Side-chain requirements for a minibinder against a Nocardioides humi thioredoxin family protein

An exposed strand edge beside a helix poses a mixed chemical problem: backbone groups need hydrogen-bond partners, aliphatic side chains need cover, and the polar residues among them must be compensated for any water they lose. A thioredoxin family protein from Nocardioides humi presented such a site to a 74-residue minibinder.

Target sequence: MSRGVRSATDRDFADLVLGAATPVLVCFHRGAPAADELDVLARDLPWLTCVRIDMDRWPRTAASYRVTEAPTLVLFQRGAPVLTLAAGQQPTLVRRTVEALAPRP

Starting binder: SDAAKIKSPKAPLRNPKGRPSVLTFHLVDKEIIRKIAAFLRYLKAEGYEQTFELDTGEIVLYDEMMRVLDELLA

The predicted pose of the binder on its target:
């Protein structure tokens, strides 16, 4: 499979995100296809599993994690969210925060 | 004294340009808490004026966040 960003649905989110052996960075988004910001992070932090989910198409997952705004990034580790980043954060701060909590192995 | 609800002399960042920059950490275990503490020291050293949101929804500044982390690691 491609090492890029995977797209999740309400049906497979648990397998892709909660069942992953590596940290997972999830982007909850609305509208148009993939967010470019997540693609950059996936390239720069290749040890992460990166997943996007359209919260308009698949609203149950966003509701489960109380995500109400798009885009919102949530870092999961061992099946639990550890970091939530709302829109409007500086890209450098976003990357450094994610890398600090999920460093290169 | 009894007004310690706002514990920092600086209020959370009131961003004149837009939304405040808040990092929301979920303090799930000591391994994660140690990483957060190290990162907060990095942010302080780099001169970031940052606010943090806890699982409870409480927004705190660096000094209070470090006290919370230190207590959880004790």
């Amino acid at each position: 499979m491609s090492r890029g960003v995977r797209s999740a649905t309400d049906r497979d989110f648990a397998d892709l995100v909660l069942g992953a052996a590596t940290p997972v960075l999830v982007c909850f988004h609305r509208g148009a296809p993939a967010a470019d910001e997540l693609d950059v992070l996936a390239r720069d932090l290749p040890w992460l599993t990166c997943v996007r989910i359209d919260m308009d198409r698949w609203p149950r997952t966003a509701a489960s994690y109380r995500v109400t705004e798009a885009p919102t990034l949530v870092l999961f580790q061992r099946g639990a969210p550890v970091l939530t980043l709302a829109a409007g954060q500086q890209p450098t701060l976003v990357r450094r925060t994610v890398e600090a909590l999920a460093p290169r192995p | 004294s009894d007004a310690a609800k706002i514990k920092s002399p600086k209020a959370p960042l009131r961003n004149p340009k837009g939304r405040p920059s808040v990092l929301t950490f979920h303090l799930v275990d000591k391994e994660i808490i140690r990483k957060i503490a190290a990162f907060l020291r990095y942010l302080k050293a780099e001169g970031y004026e940052q606010t943090f949101e806890l699982d409870t929804g409480e927004i705190v500044l660096y000094d209070e966040m470090m006290r919370v982390l230190d207590e959880l690691l004790a």

The binder's second strand paired with the target's strand, while its first helix lay against the target's helix. Each trial mutated the best design so far, termed the parent. All structures, and all changes in binding, were computational estimates rather than measurements.

1. Following S21A/I32N, the complex was predicted to be far less stable, and the parent was kept. Binder Ser21 had hydrogen-bonded to target Gln89, which the alanine side chain could not do. Binder Ile32 had packed against target Val82, whereas asparagine only grazed it. The two effects were not separated.

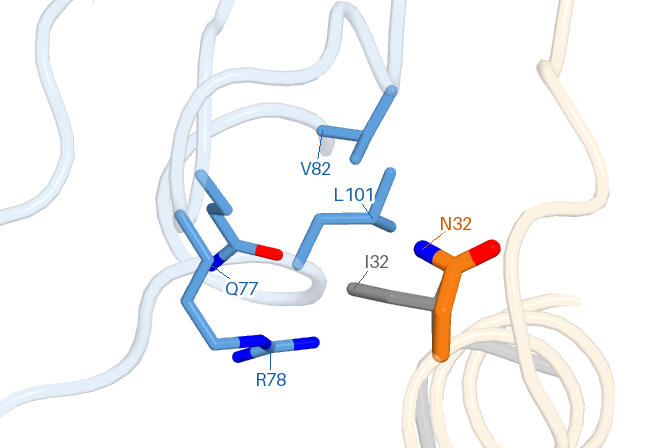
I32N near target Gln77, Arg78, Val82 and Leu101, with the old side chain gray, the new one orange and target residues blue. Here and below, any dashes link polar atoms that lie close in one sampled model; the discussion ignores those that don't recur across predictions.

2. Against the parent, R19E/I32N/F39H held the advantage in predicted binding and became the new parent. Binder His39 kept the phenylalanine's packing against target Arg96, Thr97 and Ala100 and added a hydrogen bond to Thr97, suggesting that a polar ring suited this partly polar surface. Binder Leu23 and Leu43 gained contact with target Leu85 and Leu93, respectively. These gains may have outweighed the looser contact of Asn32 and the loss of Arg19's salt bridge to target Glu69.

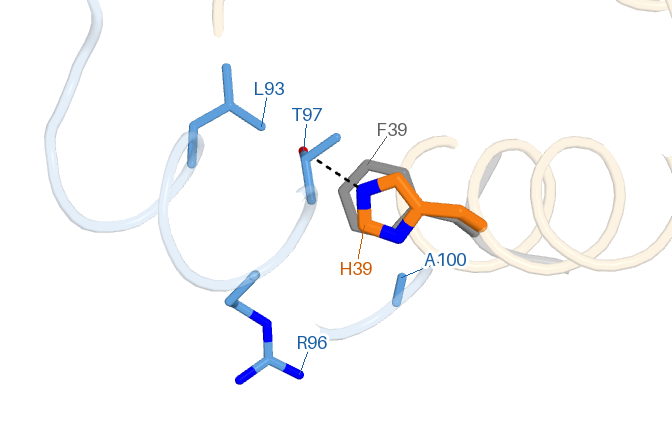
F39H beside target Leu93, Arg96, Thr97 and Ala100.

3. Under S21Y/L23V/I36N, the modelled interaction was strongly disfavoured, and the variant was discarded. In the parent, Ser21 had bonded to target Gln89, Leu23 had covered target Leu85 and Leu93, and Ile36 had met target Leu101. The variant could not be placed reliably, so its contacts remained unknown.

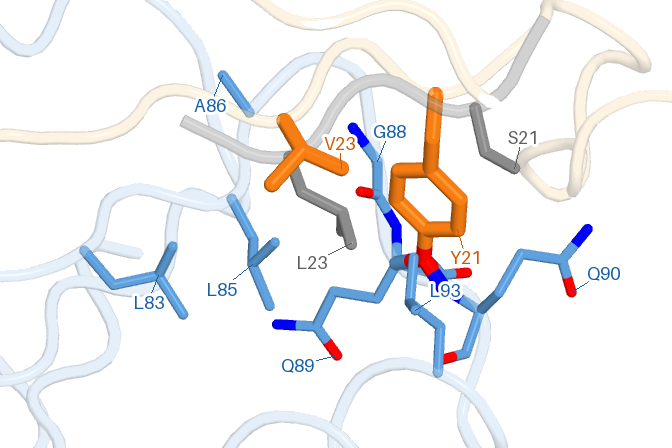
S21Y and L23V near target Leu83, Leu85, Gln89 and Leu93.

4. In the predictions, V22L/V28K/L43K seemed to bind far less strongly than the parent, which stayed. Binder Val28 and Leu43 had rested on target Ala80 and Leu93. Placing charges at two nonpolar contacts was plausibly costly, although no dependable pose was available to confirm this.

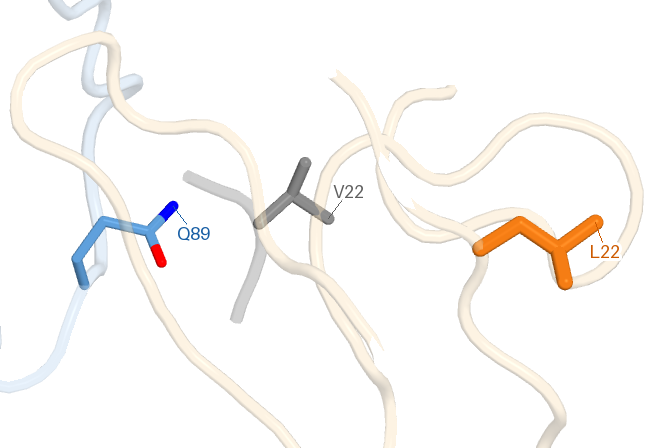
V22L near target Gln89, with the variant superimposed on the parent's pose.

5. For predicted binding, I36L/Y42L was very harmful and was not kept. Binder Tyr42 had both packed against and hydrogen-bonded to target Arg96, which leucine scarcely reached, and Leu36 only brushed target Leu101. New polar contacts, including a salt bridge from binder Glu46 to Arg96, apparently did not compensate.

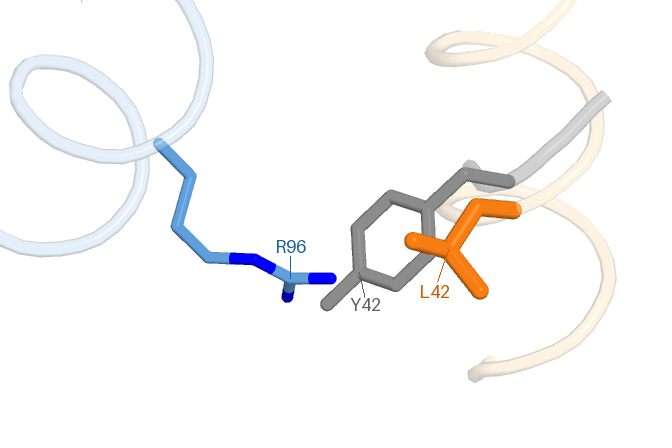
Y42L beside target Arg96.

6. Following D29E/E31K, the computed complex was much less stable, leaving the parent in place. Binder Asp29 had formed a salt bridge with target Arg78 that the longer glutamate did not maintain. Lys31 also brought a positive charge close to that arginine, so attraction had probably given way to repulsion.

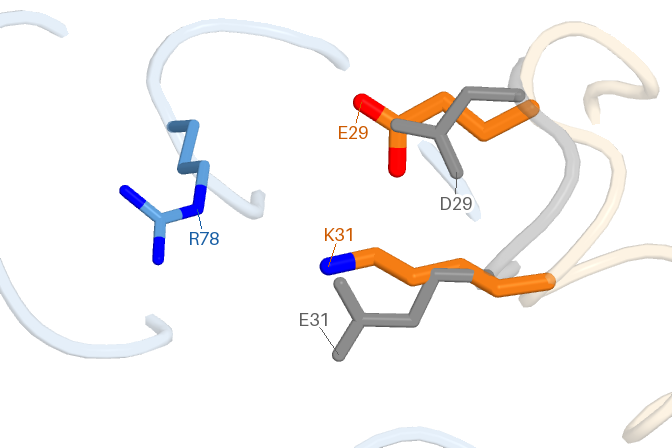
D29E and E31K beside target Arg78.

7. Between S21T/V28A/E31Q and the parent, the predicted advantage lay with the parent. Binder Thr21 touched target Gln89 without the serine's hydrogen bond, and Ala28 lost the valine's contact with target Ala80. Gln31 gained a hydrogen bond to target Arg78, seemingly too little to offset the losses.

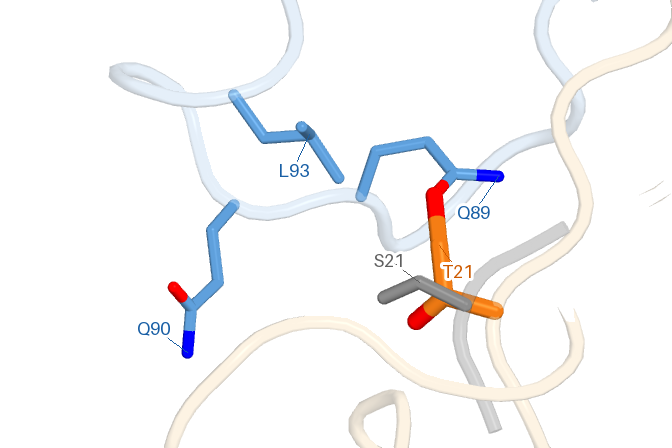
S21T near target Gln89, Gln90 and Leu93.

8. Under L23Q/K35R, the modelled interaction was favoured, and both mutations were carried forward. Binder Gln23 gave up the leucine's contact with target Leu93 but packed against Leu85 and Thr97, and hydrogen-bonded to Gln89 and Thr97. Binder Arg35 retained the lysine's packing against target Leu101 and Pro103 while adding a bond to the Leu101 backbone. Each thus combined packing with new hydrogen bonding, and either could have contributed.

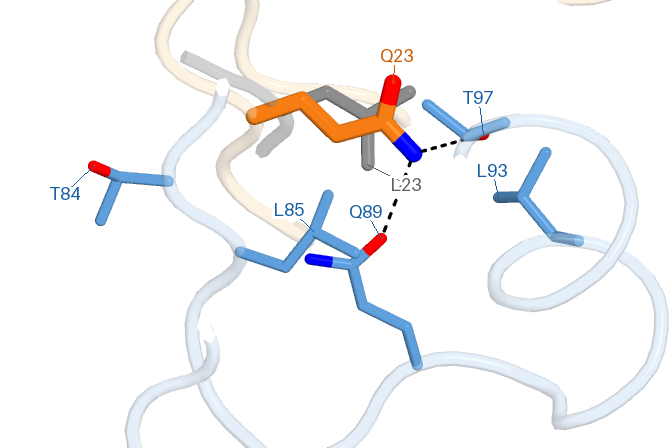
L23Q among target Leu85, Gln89, Leu93 and Thr97.

9. P20E/I36V appeared, by computation, to bind far more strongly than the parent and replaced it. Neither proline nor glutamate at binder position 20 made persistent contact, and Val36 touched target Leu101 less than isoleucine had. Binder Val28 gained packing against target Val82, while Phe25 lost its contact with Leu101. These contacts did not explain so large a gain.

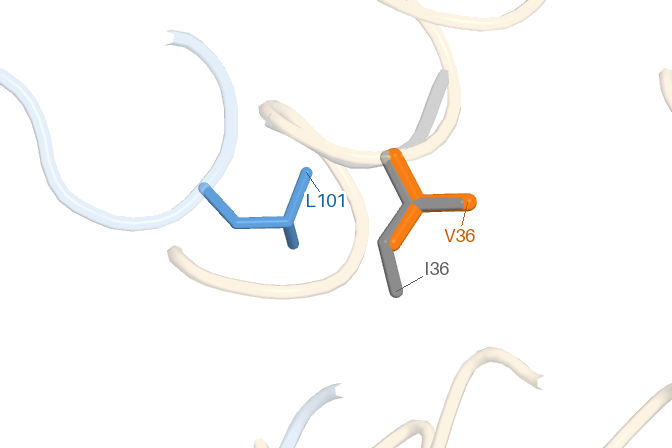
I36V beside target Leu101.

10. For modelled binding, Q23Y/R35E was harmful, and the parent stood. Binder Tyr23 reached target Leu93 and the Val94 backbone but lacked the glutamine's bonds to Gln89 and Thr97, and neighbouring Val22 lost its backbone bonds to target Ala86 and Gln89. Binder Glu35, lacking a side-chain donor, could not reproduce the arginine's bond to target Leu101.

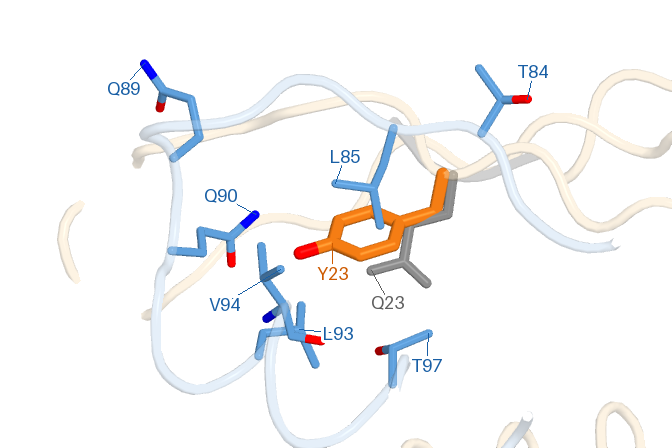
Q23Y among target Leu85, Gln89, Leu93, Val94 and Thr97.

11. Following H26D/V28T, predicted stability of the complex fell sharply, and the variant was dropped. Binder Asp26 preserved backbone pairing with target Val82 but lost the histidine's packing against Leu83 and its bond to Thr84. Binder Thr28 lost the valine's contact with Val82. Strand pairing therefore seemed to need side-chain support.

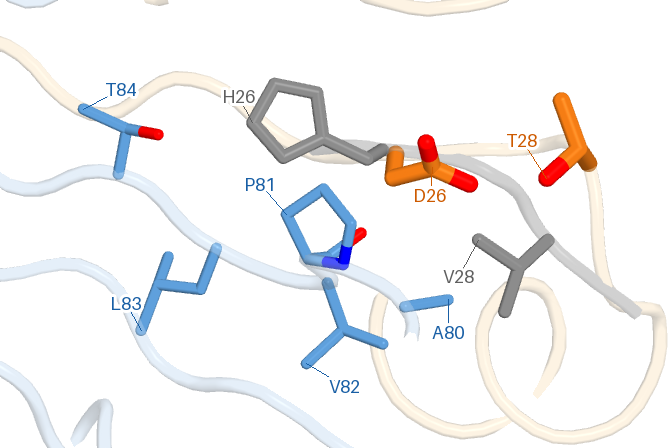
H26D and V28T along target Ala80 to Thr84.

12. Set against T24S/H39F/Y48Q, the parent kept a large advantage in computed binding. Binder Ser24 still paired with target Thr84, but Phe39 lacked the histidine's bond to target Thr97, and Gln48 lost the tyrosine's contact with target Leu93. This agreed with trial 2, again without isolating position 39.

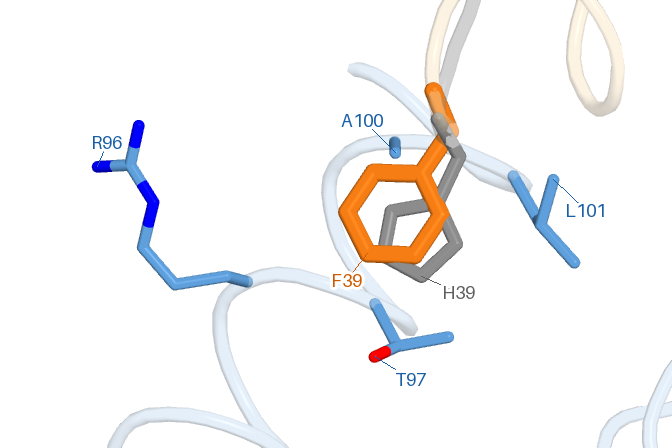
H39F beside target Arg96, Thr97, Ala100 and Leu101.

13. Under V22M/Q23H/D29K, interaction was expected to be heavily disfavoured, and the parent was retained. No trustworthy pose emerged. The mutations replaced binder Gln23, which had bridged target Gln89 and Thr97, and reversed the charge that had paired with target Arg78, possibly repeating the repulsion inferred in trial 6.

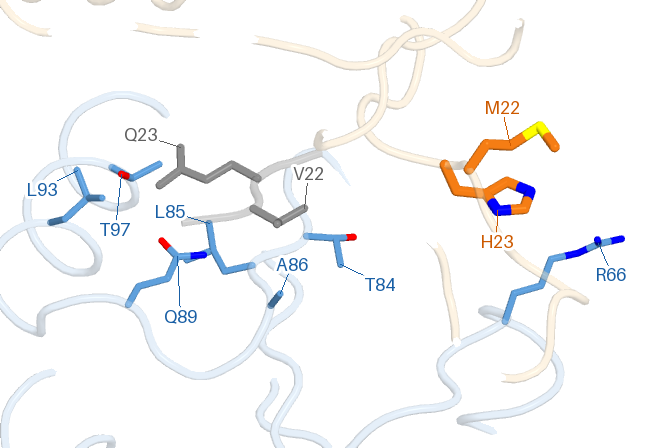
Q23H and V22M near target Leu85, Ala86, Gln89 and Thr97, with the variant superimposed on the parent's pose.

14. V22F/V36A/L43A seemed in the models to bind much less strongly than the parent and was set aside. Binder Phe22 kept the backbone bonds to target Ala86 and Gln89, and Val36 and Leu43 had made only marginal target contact. Binder Val28 did lose target Val82, but the interface explained little. The two alanines may instead have loosened the binder's own packing.

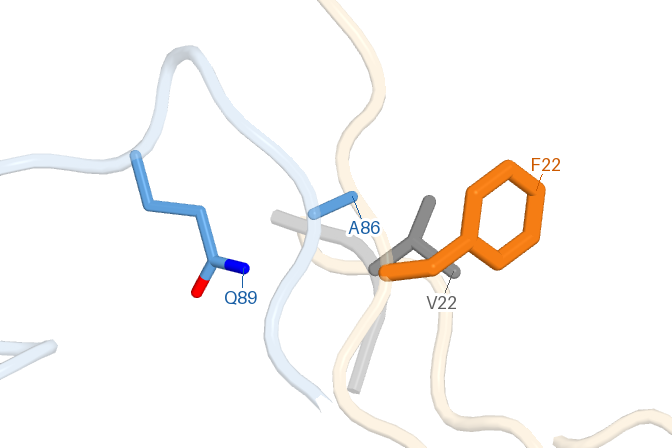
V22F beside target Ala86 and Gln89.

15. For predicted binding, T24Y/H26A/Y42W was detrimental and was not adopted. Backbone pairing survived, binder Tyr24 added packing against target Thr84, and Trp42 lay against target Arg96 as tyrosine had. Ala26, however, lost the histidine's contacts with target Pro81, Leu83 and Thr84, a plausible cost in view of trial 11.

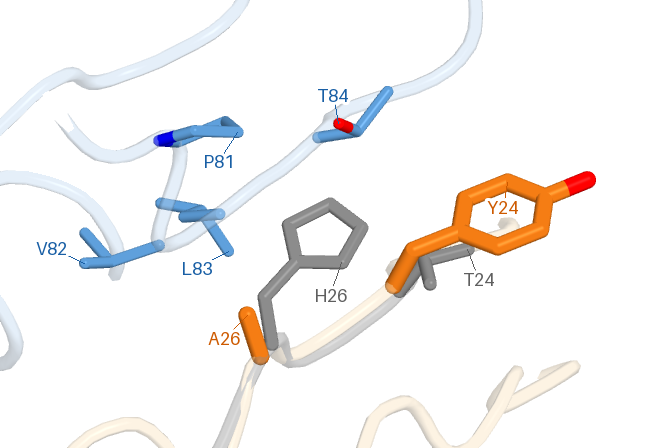
H26A and T24Y along target Pro81 to Thr84.

16. Following V22M/Y48I, the modelled complex was far less stable, and the parent remained. Binder Met22 kept the backbone bond to target Gln89 but not that to Ala86. Ile48 lost the tyrosine's contact with target Leu93, as glutamine had in trial 12. Either loss could have mattered.

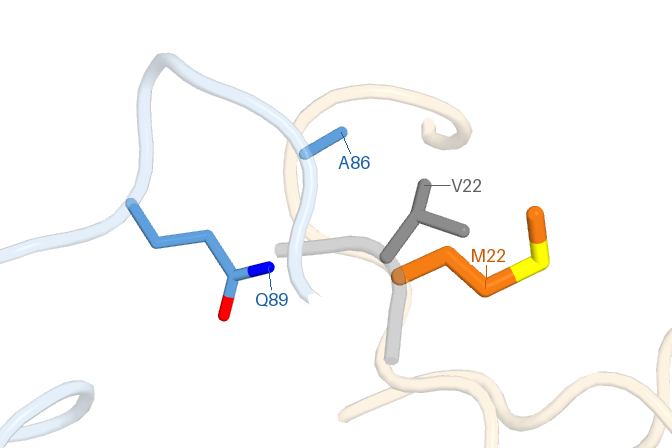
V22M beside target Ala86 and Gln89.

The best design arose in trial 9, carried R19E/P20E/L23Q/I32N/K35R/I36V/F39H, and was predicted to bind far better than the start, with a confidently modelled interface.

Final binder: SDAAKIKSPKAPLRNPKGEESVQTFHLVDKENIRRVAAHLRYLKAEGYEQTFELDTGEIVLYDEMMRVLDELLA

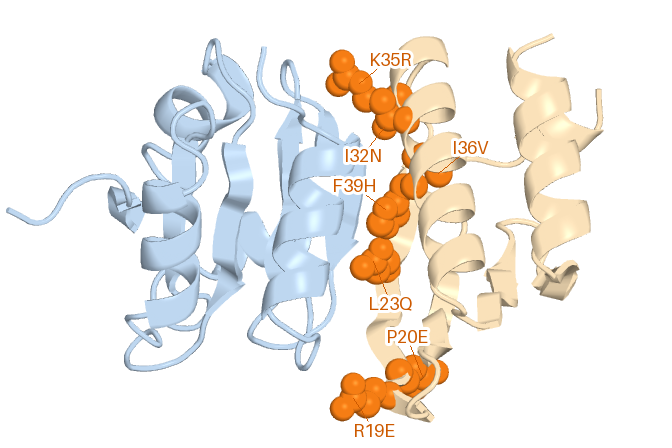
The final complex, with the target pale blue, the binder pale orange and side chains that differ from the start as orange spheres.

Because mutations always came in groups, preferences at single positions remained inferences. The predictions favoured a binder strand whose positions 22, 24 and 26 paired with the backbone of target Ala86, Thr84 and Val82. Around it they favoured side chains able both to pack and to hydrogen-bond: Gln23 for target Gln89 and Thr97, His26 for target Pro81 to Thr84, Arg35 for target Leu101, and His39 for target Thr97. Binder Asp29 supplied a short acid for target Arg78, while binder Phe25, Val28, Tyr42 and Tyr48 covered target Leu83, Val82, Arg96 and Leu93, respectively. The predictions disfavoured variants that put positive charge near target Arg78, replaced binder Val22 or Val28, or removed the rings at binder positions 26, 42 or 48.